Q: The site on this target features a tryptophan with an arginine right beside it. The target is a type II secretion system protein GspE N-terminal domain-containing protein from Planctomycetota, and its sequence, possibly a single domain, is: MGVRLGELMVHKGLLSEDERNAILEAQLESGRPFGLLAEQMFGVSPRDVEQIWAEQFAELAEKIDPCTSSAAPEALACIERRQAWQFRTVPMRFEGSELVIATDAASLPRAMRFVGWRIARPCRFVLADPDALSMALQTYYPMAGLDSRTLAELTRDVSR

The starting design is an 83-residue minibinder: DARELFRFYYLLFQAYRYFGDPEFRRAFRESEEEARRFLENFRALVREISSPEFRRKYPKEYSYFFRAVRSMRREFGLDDLLR

Here is the predicted structure of the unmutated complex.
């Protein structure tokens, strides 16, 4: 199984097959990523591109119940409590040098952006049911009281 | 393995998006922690892609990743940022 971003975009009607082939040709010359060229050459929206990336991650992801699997303290320490709640991510364990991180399908696009450039190591997502993920977040990153100000800060845009 | 290669493709896609973003450039000029951490992680990615282990494991993909990083460095003037 390889990267098949263009195949999914054609399947979803975001690109024609001819447009996909044009992007592949341009990619050979420029070295630019397929998703970026789809945006630039044929106007695919950045949101649609991120959803296709998330779909492929989800297709490759294993399922986990983070409430029945103990999270390792050294994995949990890779992110802060605020980040865990804001992005709905629970680092579960290392497998070799790779950090295995639980999230849910709805959070995956945002979690992917957060993890890709904030954690200085290879990461892999595993998918949990949303309720199980919420329980794991409360277990491993307990919040001292749930006030509206704290919740608002946790739901703000991650750009800062 | 397919998951590892997919991760590298995605990280390159994000790097192009961030380095082309005026908000990222502002954050770096203002020495914001997020921008510095991002650059550190990108340097680590470049080192991993440049390693003998990566070339041996992914000899066909290595050429693409090397060209993509070189193109990105030229397009966004990253040599000063990656010193």
């Amino acid at each position: 199984m390889g990267v098949r971003l263009g195949e999914l975009m054609v399947h979803k009607g975001l690109l024609s097959e001819d447009e996909r082939n044009a992007i592949l040709e341009a990619q050979l010359e420029s070295g630019r990523p397929f998703g970026l060229l789809a945006e630039q050459m044929f106007g695919v929206s950045p949101r649609d591109v991120e959803q296709i990336w998330a779909e492929q991650f989800a297709e490759l992801a294993e399922k986990i119940d983070p409430c029945t699997s103990s999270a390792a303290p050294e994995a949990l320490a890779c992110i802060e409590r605020r980040q865990a709640w804001q992005f709905r991510t629970v680092p579960m364990r290392f497998e070799g040098s790779e950090l295995v991180i639980a999230t849910d399908a709805a959070s995956l696009p945002r979690a992917m952006r957060f993890v890709g450039w904030r954690i200085a190591r290879p990461c892999r997502f595993v998918l949990a049911d949303p309720d199980a993920l919420s329980m794991a977040l409360q277990t491993y990153y307990p919040m001292a009281g749930l006030d509206s100000r704290t919740l608002a800060e946790l739901t703000r845009d991650v750009s800062r | 393995d397919a998951r590892e290669l997919f991760r590298f493709y995605y990280l390159l896609f994000q790097a192009y998006r961030y380095f082309g973003d005026p908000e990222f450039r502002r954050a770096f000029r203002e020495s914001e922690e997020e921008a510095r951490r991002f650059l550190e992680n990108f340097r680590a990615l470049v080192r991993e892609i440049s390693s003998p282990e990566f070339r041996r494991k992914y000899p066909k993909e290595y050429s693409y990743f090397f060209r993509a990083v070189r193109s990105m460095r030229r397009e966004f003037g990253l040599d000063d940022l990656l010193r």

How do the two meet?

A: That pair, target Trp117 and Arg118, faces binder helix 3. Helix 1 also reaches Trp117 and runs across target Trp53, Phe57 and Leu60, while helix 5 lies by the target loop around Gly31. All structures and outcomes here are computed rather than measured, reflecting how a structure prediction model rates each variant's interface.

Q: What does the binder mutant Arg3Trp/Tyr9Gln/Arg67Phe do?

A: It comes out ahead in the prediction and becomes the working design. In helix 1, Arg3 sits near the like charge of target Arg124. Trp3 removes that repulsion, adds packing against target Phe57 and Phe125, and hydrogen-bonds to the Cys123 backbone. Gln9 keeps target Trp53 but loses Val3. In helix 5, Arg67 only grazes the target, whereas Phe67 lies along Glu29, Ser30 and Gly31. Any of the three mutations could contribute.

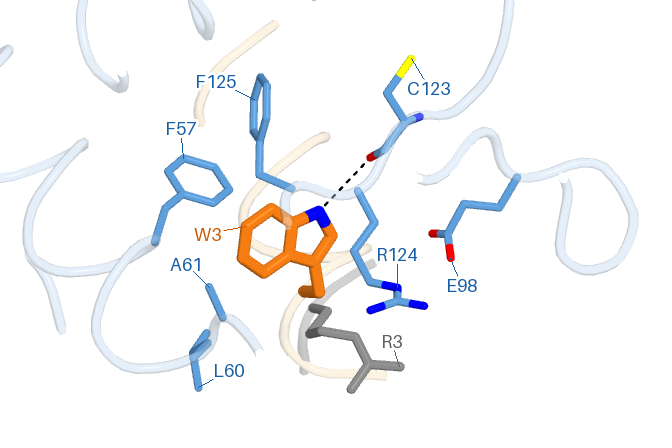
Binder Arg3Trp near target Phe57, Leu60, Arg124 and Phe125, with the old side chain gray, the new one orange and target residues blue. Throughout, dashed lines are the polar contacts of just the one model drawn; only those that persist from model to model count as bonds in the text.

Q: What about Arg7Met/Phe13Lys/Phe38Thr?

A: It falls far behind, with no reliable placement of the binder. In the working design, Arg7 touches target Pro122, Phe13 nestles among target Pro33, Leu36, Val49 and Trp53, and Phe38 rests on target Trp117. Burying lysine in a greasy pocket is plausibly costly, but there are no new contacts to confirm it.

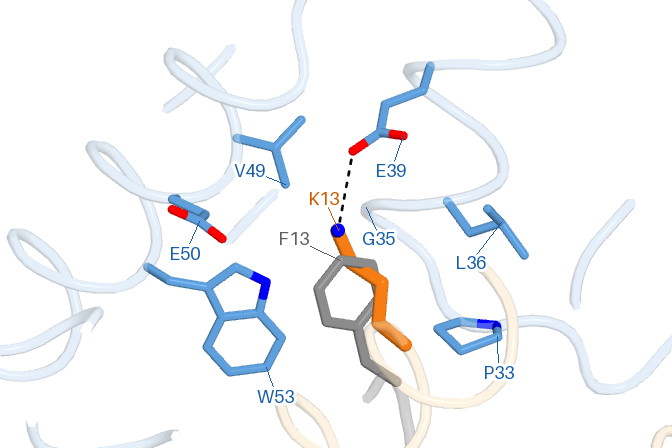
Binder Phe13Lys among target Pro33, Leu36, Val49 and Trp53.

Q: And Leu11Gln/Glu34Phe/Phe38Glu?

A: The modelled interface deteriorates sharply, and the complex is too uncertain to read. Binder Leu11 and Phe38 ordinarily touch target Trp117, and Glu34 pairs with target Arg118 and Arg160. The mutations put polar groups where the tryptophan has hydrophobic partners and remove the arginines' countercharge, which together may undo this patch.

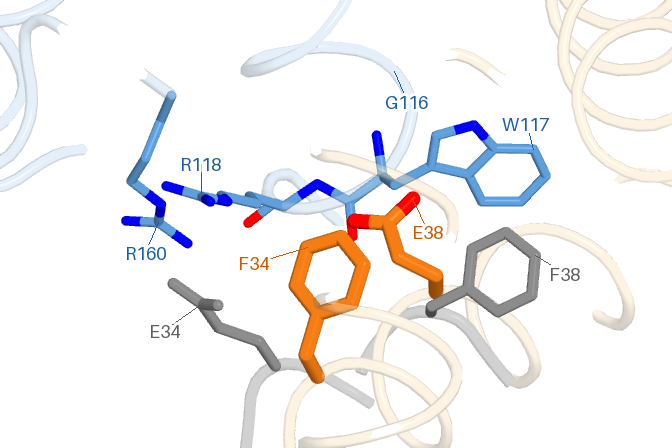
Binder Glu34Phe and Phe38Glu, laid onto the earlier design's pose, by target Trp117, Arg118 and Arg160.

Q: How does Gln9Met/Phe13Trp fare?

A: This helix 1 pair comes out behind in the prediction. Met9 keeps target Trp53 and adds Met1. Trp13 retains the phenylalanine's contacts, reaches target Glu50 and hydrogen-bonds to Glu39, but binder Arg17 loses its salt bridge to Glu50. That loss may outweigh the gains, though neither mutation is isolated here.

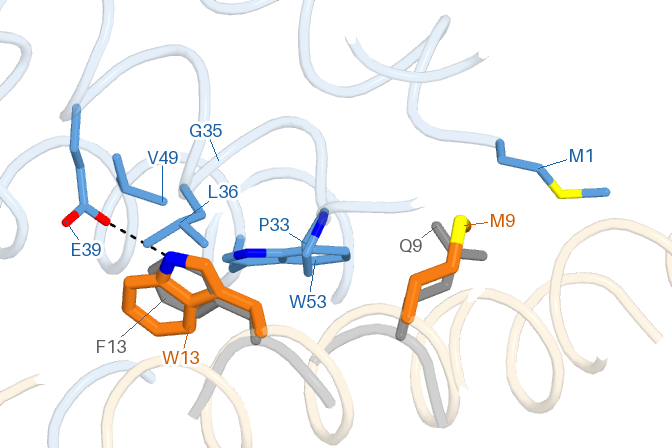
Binder Phe13Trp and Gln9Met with target Met1, Pro33, Glu39 and Trp53.

Q: What happens with Tyr16Trp?

A: The modelled interface improves, and the mutation is carried forward. Tyr16, in helix 1, lies against target Arg32, Pro33 and Leu36 and hydrogen-bonds to Arg32. Tryptophan gives up that bond, keeps the packing and extends to Gly31. Covering this loop with a broader ring seems to be worth more than the hydroxyl.

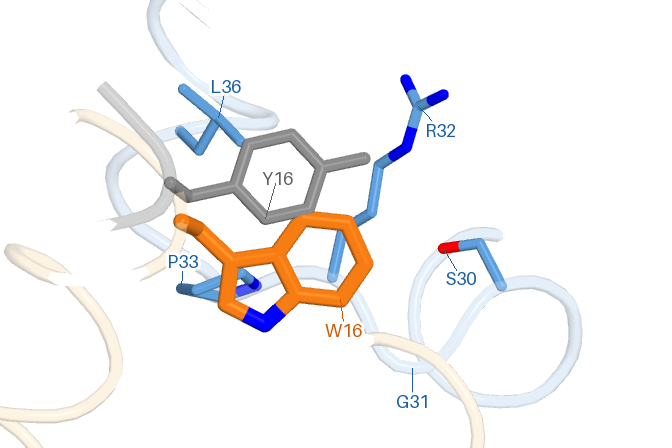
Binder Tyr16Trp beside target Gly31, Arg32, Pro33 and Leu36.

Q: What comes of Trp3Arg/Phe38Glu?

A: The prediction puts it behind the working design. Arg3 hydrogen-bonds to the target Leu60 backbone, but loses Phe57 and Phe125 and again sits near positive Arg124. Glu38 hardly reaches target Trp117, which the phenylalanine rests against. Both mutations trade aromatic packing for charge, so either could be responsible.

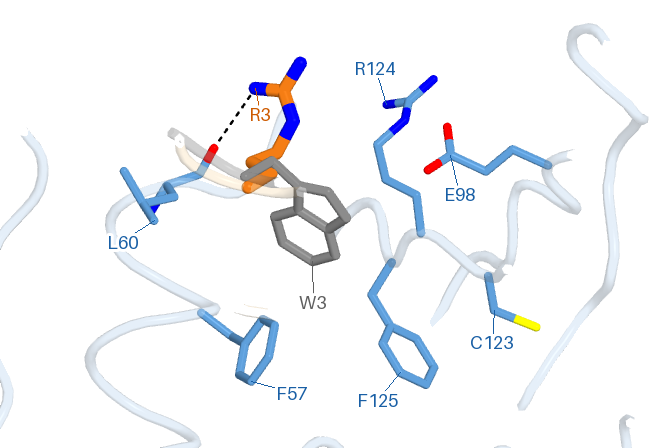
Binder Trp3Arg near target Phe57, Leu60, Arg124 and Phe125.

Q: How about Trp3Ile/Glu34Met/Phe67Ser?

A: It lands far behind in the prediction. Ile3 holds target Phe57 and Leu60 but not Arg124 or Phe125. Met34, in helix 3, still touches target Arg118 but cannot form the salt bridge, and Ser67 loses the phenylalanine's hold around target Ser30. Weakening three separate patches at once probably explains the size of the drop.

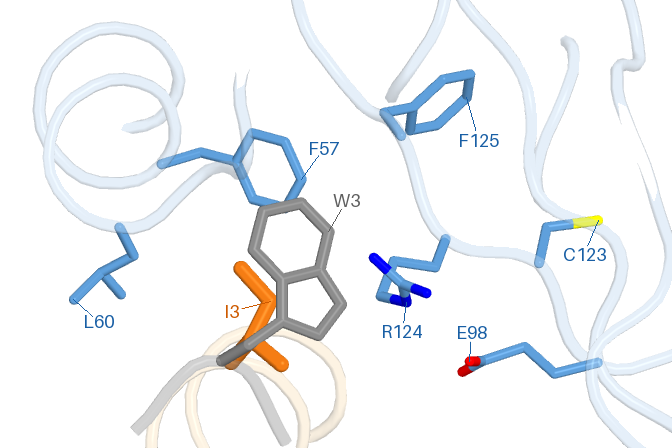
Binder Trp3Ile with target Phe57, Leu60, Arg124 and Phe125.

Q: What does Asn41Met do in helix 3?

A: The modelled interface deteriorates. Asn41 hydrogen-bonds to the backbone of target Gly116 and touches Ala120, while methionine finds no lasting contact. A short amide apparently suits this stretch of backbone better than a longer, nonpolar chain.

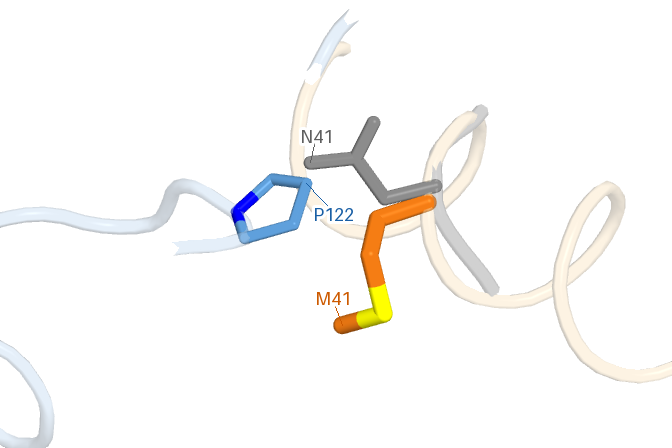
Binder Asn41Met near target Pro122, with the old binder laid onto the new pose.

Q: And Phe13Trp by itself?

A: It comes out about level, so Phe13 stays. The indole again adds target Glu50 and a hydrogen bond to Glu39, while binder Arg17 gains target Pro46 but loses its salt bridges to both glutamates. These changes may cancel. That casts suspicion on Gln9Met in the earlier pair, although the working design has changed since.

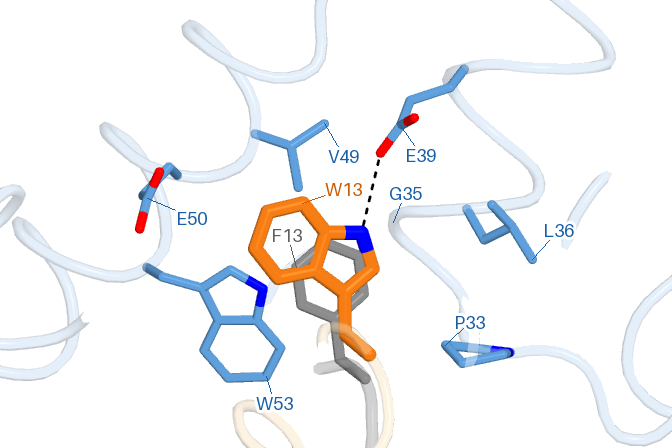
Binder Phe13Trp among target Pro33, Glu39, Glu50 and Trp53.

Q: What about Arg17Tyr, a turn further along helix 1?

A: This mutant falls behind in the prediction. Tyrosine touches and hydrogen-bonds to target Glu39, but the salt bridges to Glu39 and Glu50 are gone. A neutral ring is probably a poor substitute for a positive charge between these acids.

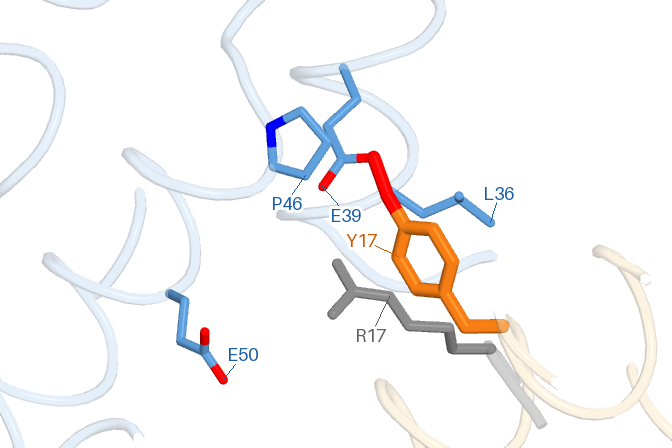
Binder Arg17Tyr with target Leu36, Glu39, Pro46 and Glu50.

Q: Where does Tyr10Val/Gln14Tyr end up?

A: Far behind in the prediction. Tyr10, in the middle of helix 1, hydrogen-bonds to target Glu50 and fits against Trp53, Phe57 and Met112. Valine keeps only Trp53 and Met112. Tyr14 retains target Trp117, adds Arg113 and bonds to Glu50, yet the pair still loses. The missing ring at position 10 is a likely cause, and valine also tends to fit helices poorly.

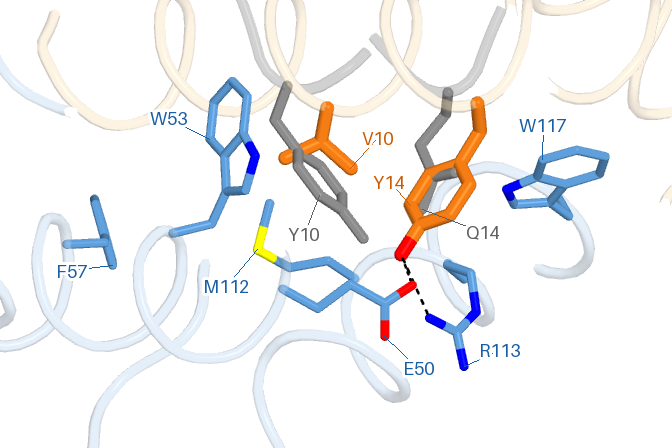
Binder Tyr10Val and Gln14Tyr with target Glu50, Trp53, Phe57 and Trp117.

Q: What is the effect of Phe38Gln?

A: The modelled interface deteriorates. Glutamine still touches target Trp117, but binder Glu34 and Arg37 stop packing against target Arg118. The phenyl ring may both match the tryptophan better and hold helix 3 in position for its neighbours.

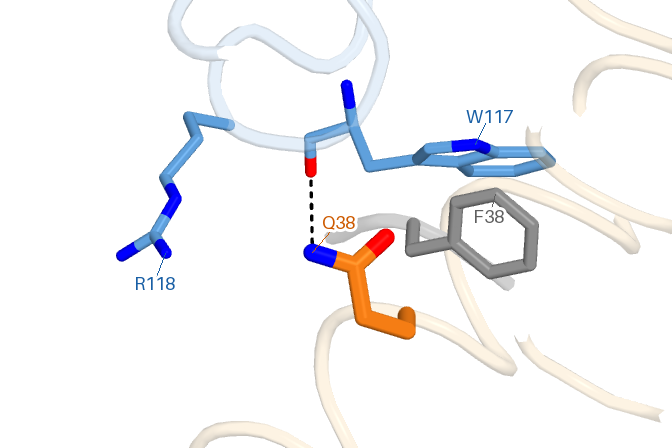
Binder Phe38Gln beside target Trp117 and Arg118.

Q: And Phe13Met/Phe28Glu/Glu75Asp?

A: It trails the working design in the prediction. Met13 stays in the pocket but loses target Leu36. In helix 2, Glu28 swaps the ring's contact with target Trp117 for a salt bridge to Arg113, and binder Gln14 also leaves Trp117. In helix 5, the shorter Asp75 loses the salt bridge to target Arg32. The new charge pair seems not to repay these losses.

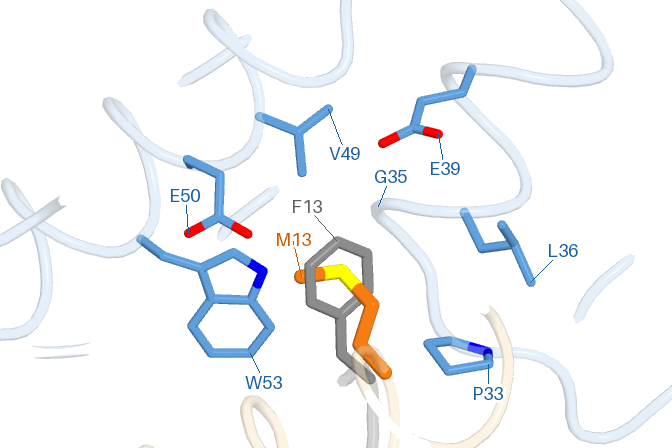
Binder Phe13Met among target Pro33, Leu36, Val49 and Trp53.

Q: How does Ala2Glu/Phe6Tyr do, near the start of helix 1?

A: It comes out ahead in the prediction, and both mutations join the working design. Glu2 touches target Leu60 just as alanine does. Tyr6 keeps target Phe57 and Leu60 and exchanges Arg4 for Gln56, while binder Asp1 gains a salt bridge to target Arg124. A more acidic helix tip may suit that arginine, but the contacts single out neither mutation.

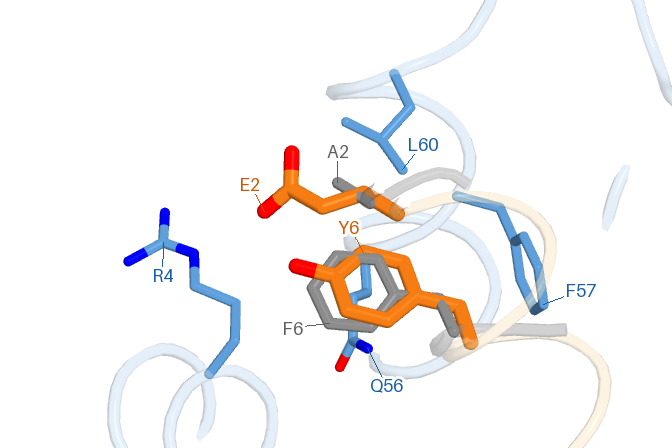
Binder Phe6Tyr and Ala2Glu with target Arg4, Gln56, Phe57 and Leu60.

Q: What happens with Tyr10Ile/Ala27Ser/Glu61His?

A: The modelled interface deteriorates greatly. Ile10 keeps only target Trp53, losing Phe57, Met112 and the hydrogen bond to Glu50, and binder Asp1 and Trp3 lose contacts too. Position 27 has no stable target contact either way, and position 61 touches target Met1 in both forms. Losing Tyr10 is therefore the likeliest cause, as in the valine mutant.

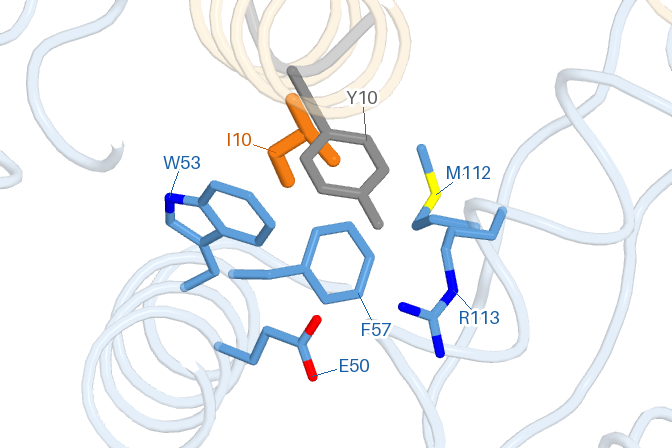
Binder Tyr10Ile with target Glu50, Trp53, Phe57 and Met112.

Q: What about Phe13Tyr/Ala68Ser/Ser71Gln?

A: The modelled interface improves, and all three are kept. Tyr13 preserves the pocket contacts, adds target Leu36 and hydrogen-bonds to Glu39. Unlike Trp13, it leaves binder Arg17 paired with target Glu50. In helix 5, Ser68 bonds to the backbone of target Gly31, which alanine only brushes, and binder Tyr64 gains a bond there too. Gln71 rests against target Ser30 in place of serine's backbone bond. The gain could come from either helix.

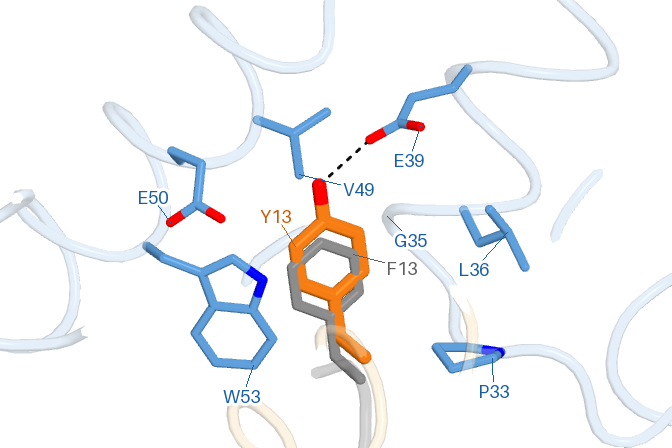
Binder Phe13Tyr among target Pro33, Leu36, Glu39 and Trp53.

Q: Which design is best overall?

A: The one carrying Ala2Glu/Arg3Trp/Phe6Tyr/Tyr9Gln/Phe13Tyr/Tyr16Trp/Arg67Phe/Ala68Ser/Ser71Gln. It comes out far ahead of the start in the prediction, with a confidently modelled interface. Its sequence is: DEWELYRFQYLLYQAWRYFGDPEFRRAFRESEEEARRFLENFRALVREISSPEFRRKYPKEYSYFFFSVRQMRREFGLDDLLR

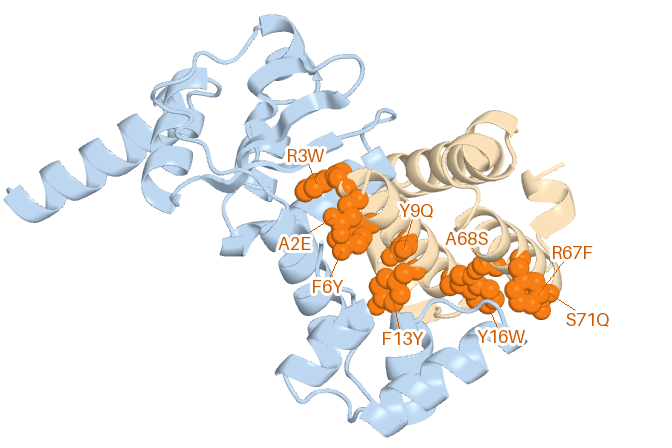
The whole final complex, with the target pale blue, the binder pale orange and side chains that differ from the start as orange spheres.

Q: So what does this target want from a binder?

A: The predictions favor an aromatic face on helix 1: Trp3 against target Phe57, Arg124 and Phe125, Tyr6 by Leu60, Tyr10 spanning Glu50, Trp53 and Met112, Tyr13 in the pocket beside Glu39, and Trp16 over Pro33. They also favor Phe38 on target Trp117, and Phe67 along the target's Gly31 loop.

Around those rings, they favor complementary charges, with binder Arg17 at target Glu50 and binder Asp1, Glu34 and Glu75 at target Arg124, Arg118 and Arg32, respectively. Small polar side chains, Asn41 and Ser68, suit the target's backbone.

The predictions argue against branched aliphatic residues at position 10, lysine at 13, polar residues at 38, a positive charge at 3, and replacing Arg17 with tyrosine or Asn41 with methionine. The preferences at 16, 17, 38 and 41 rest on single mutations, while the others are inferred mostly from contacts and combined changes.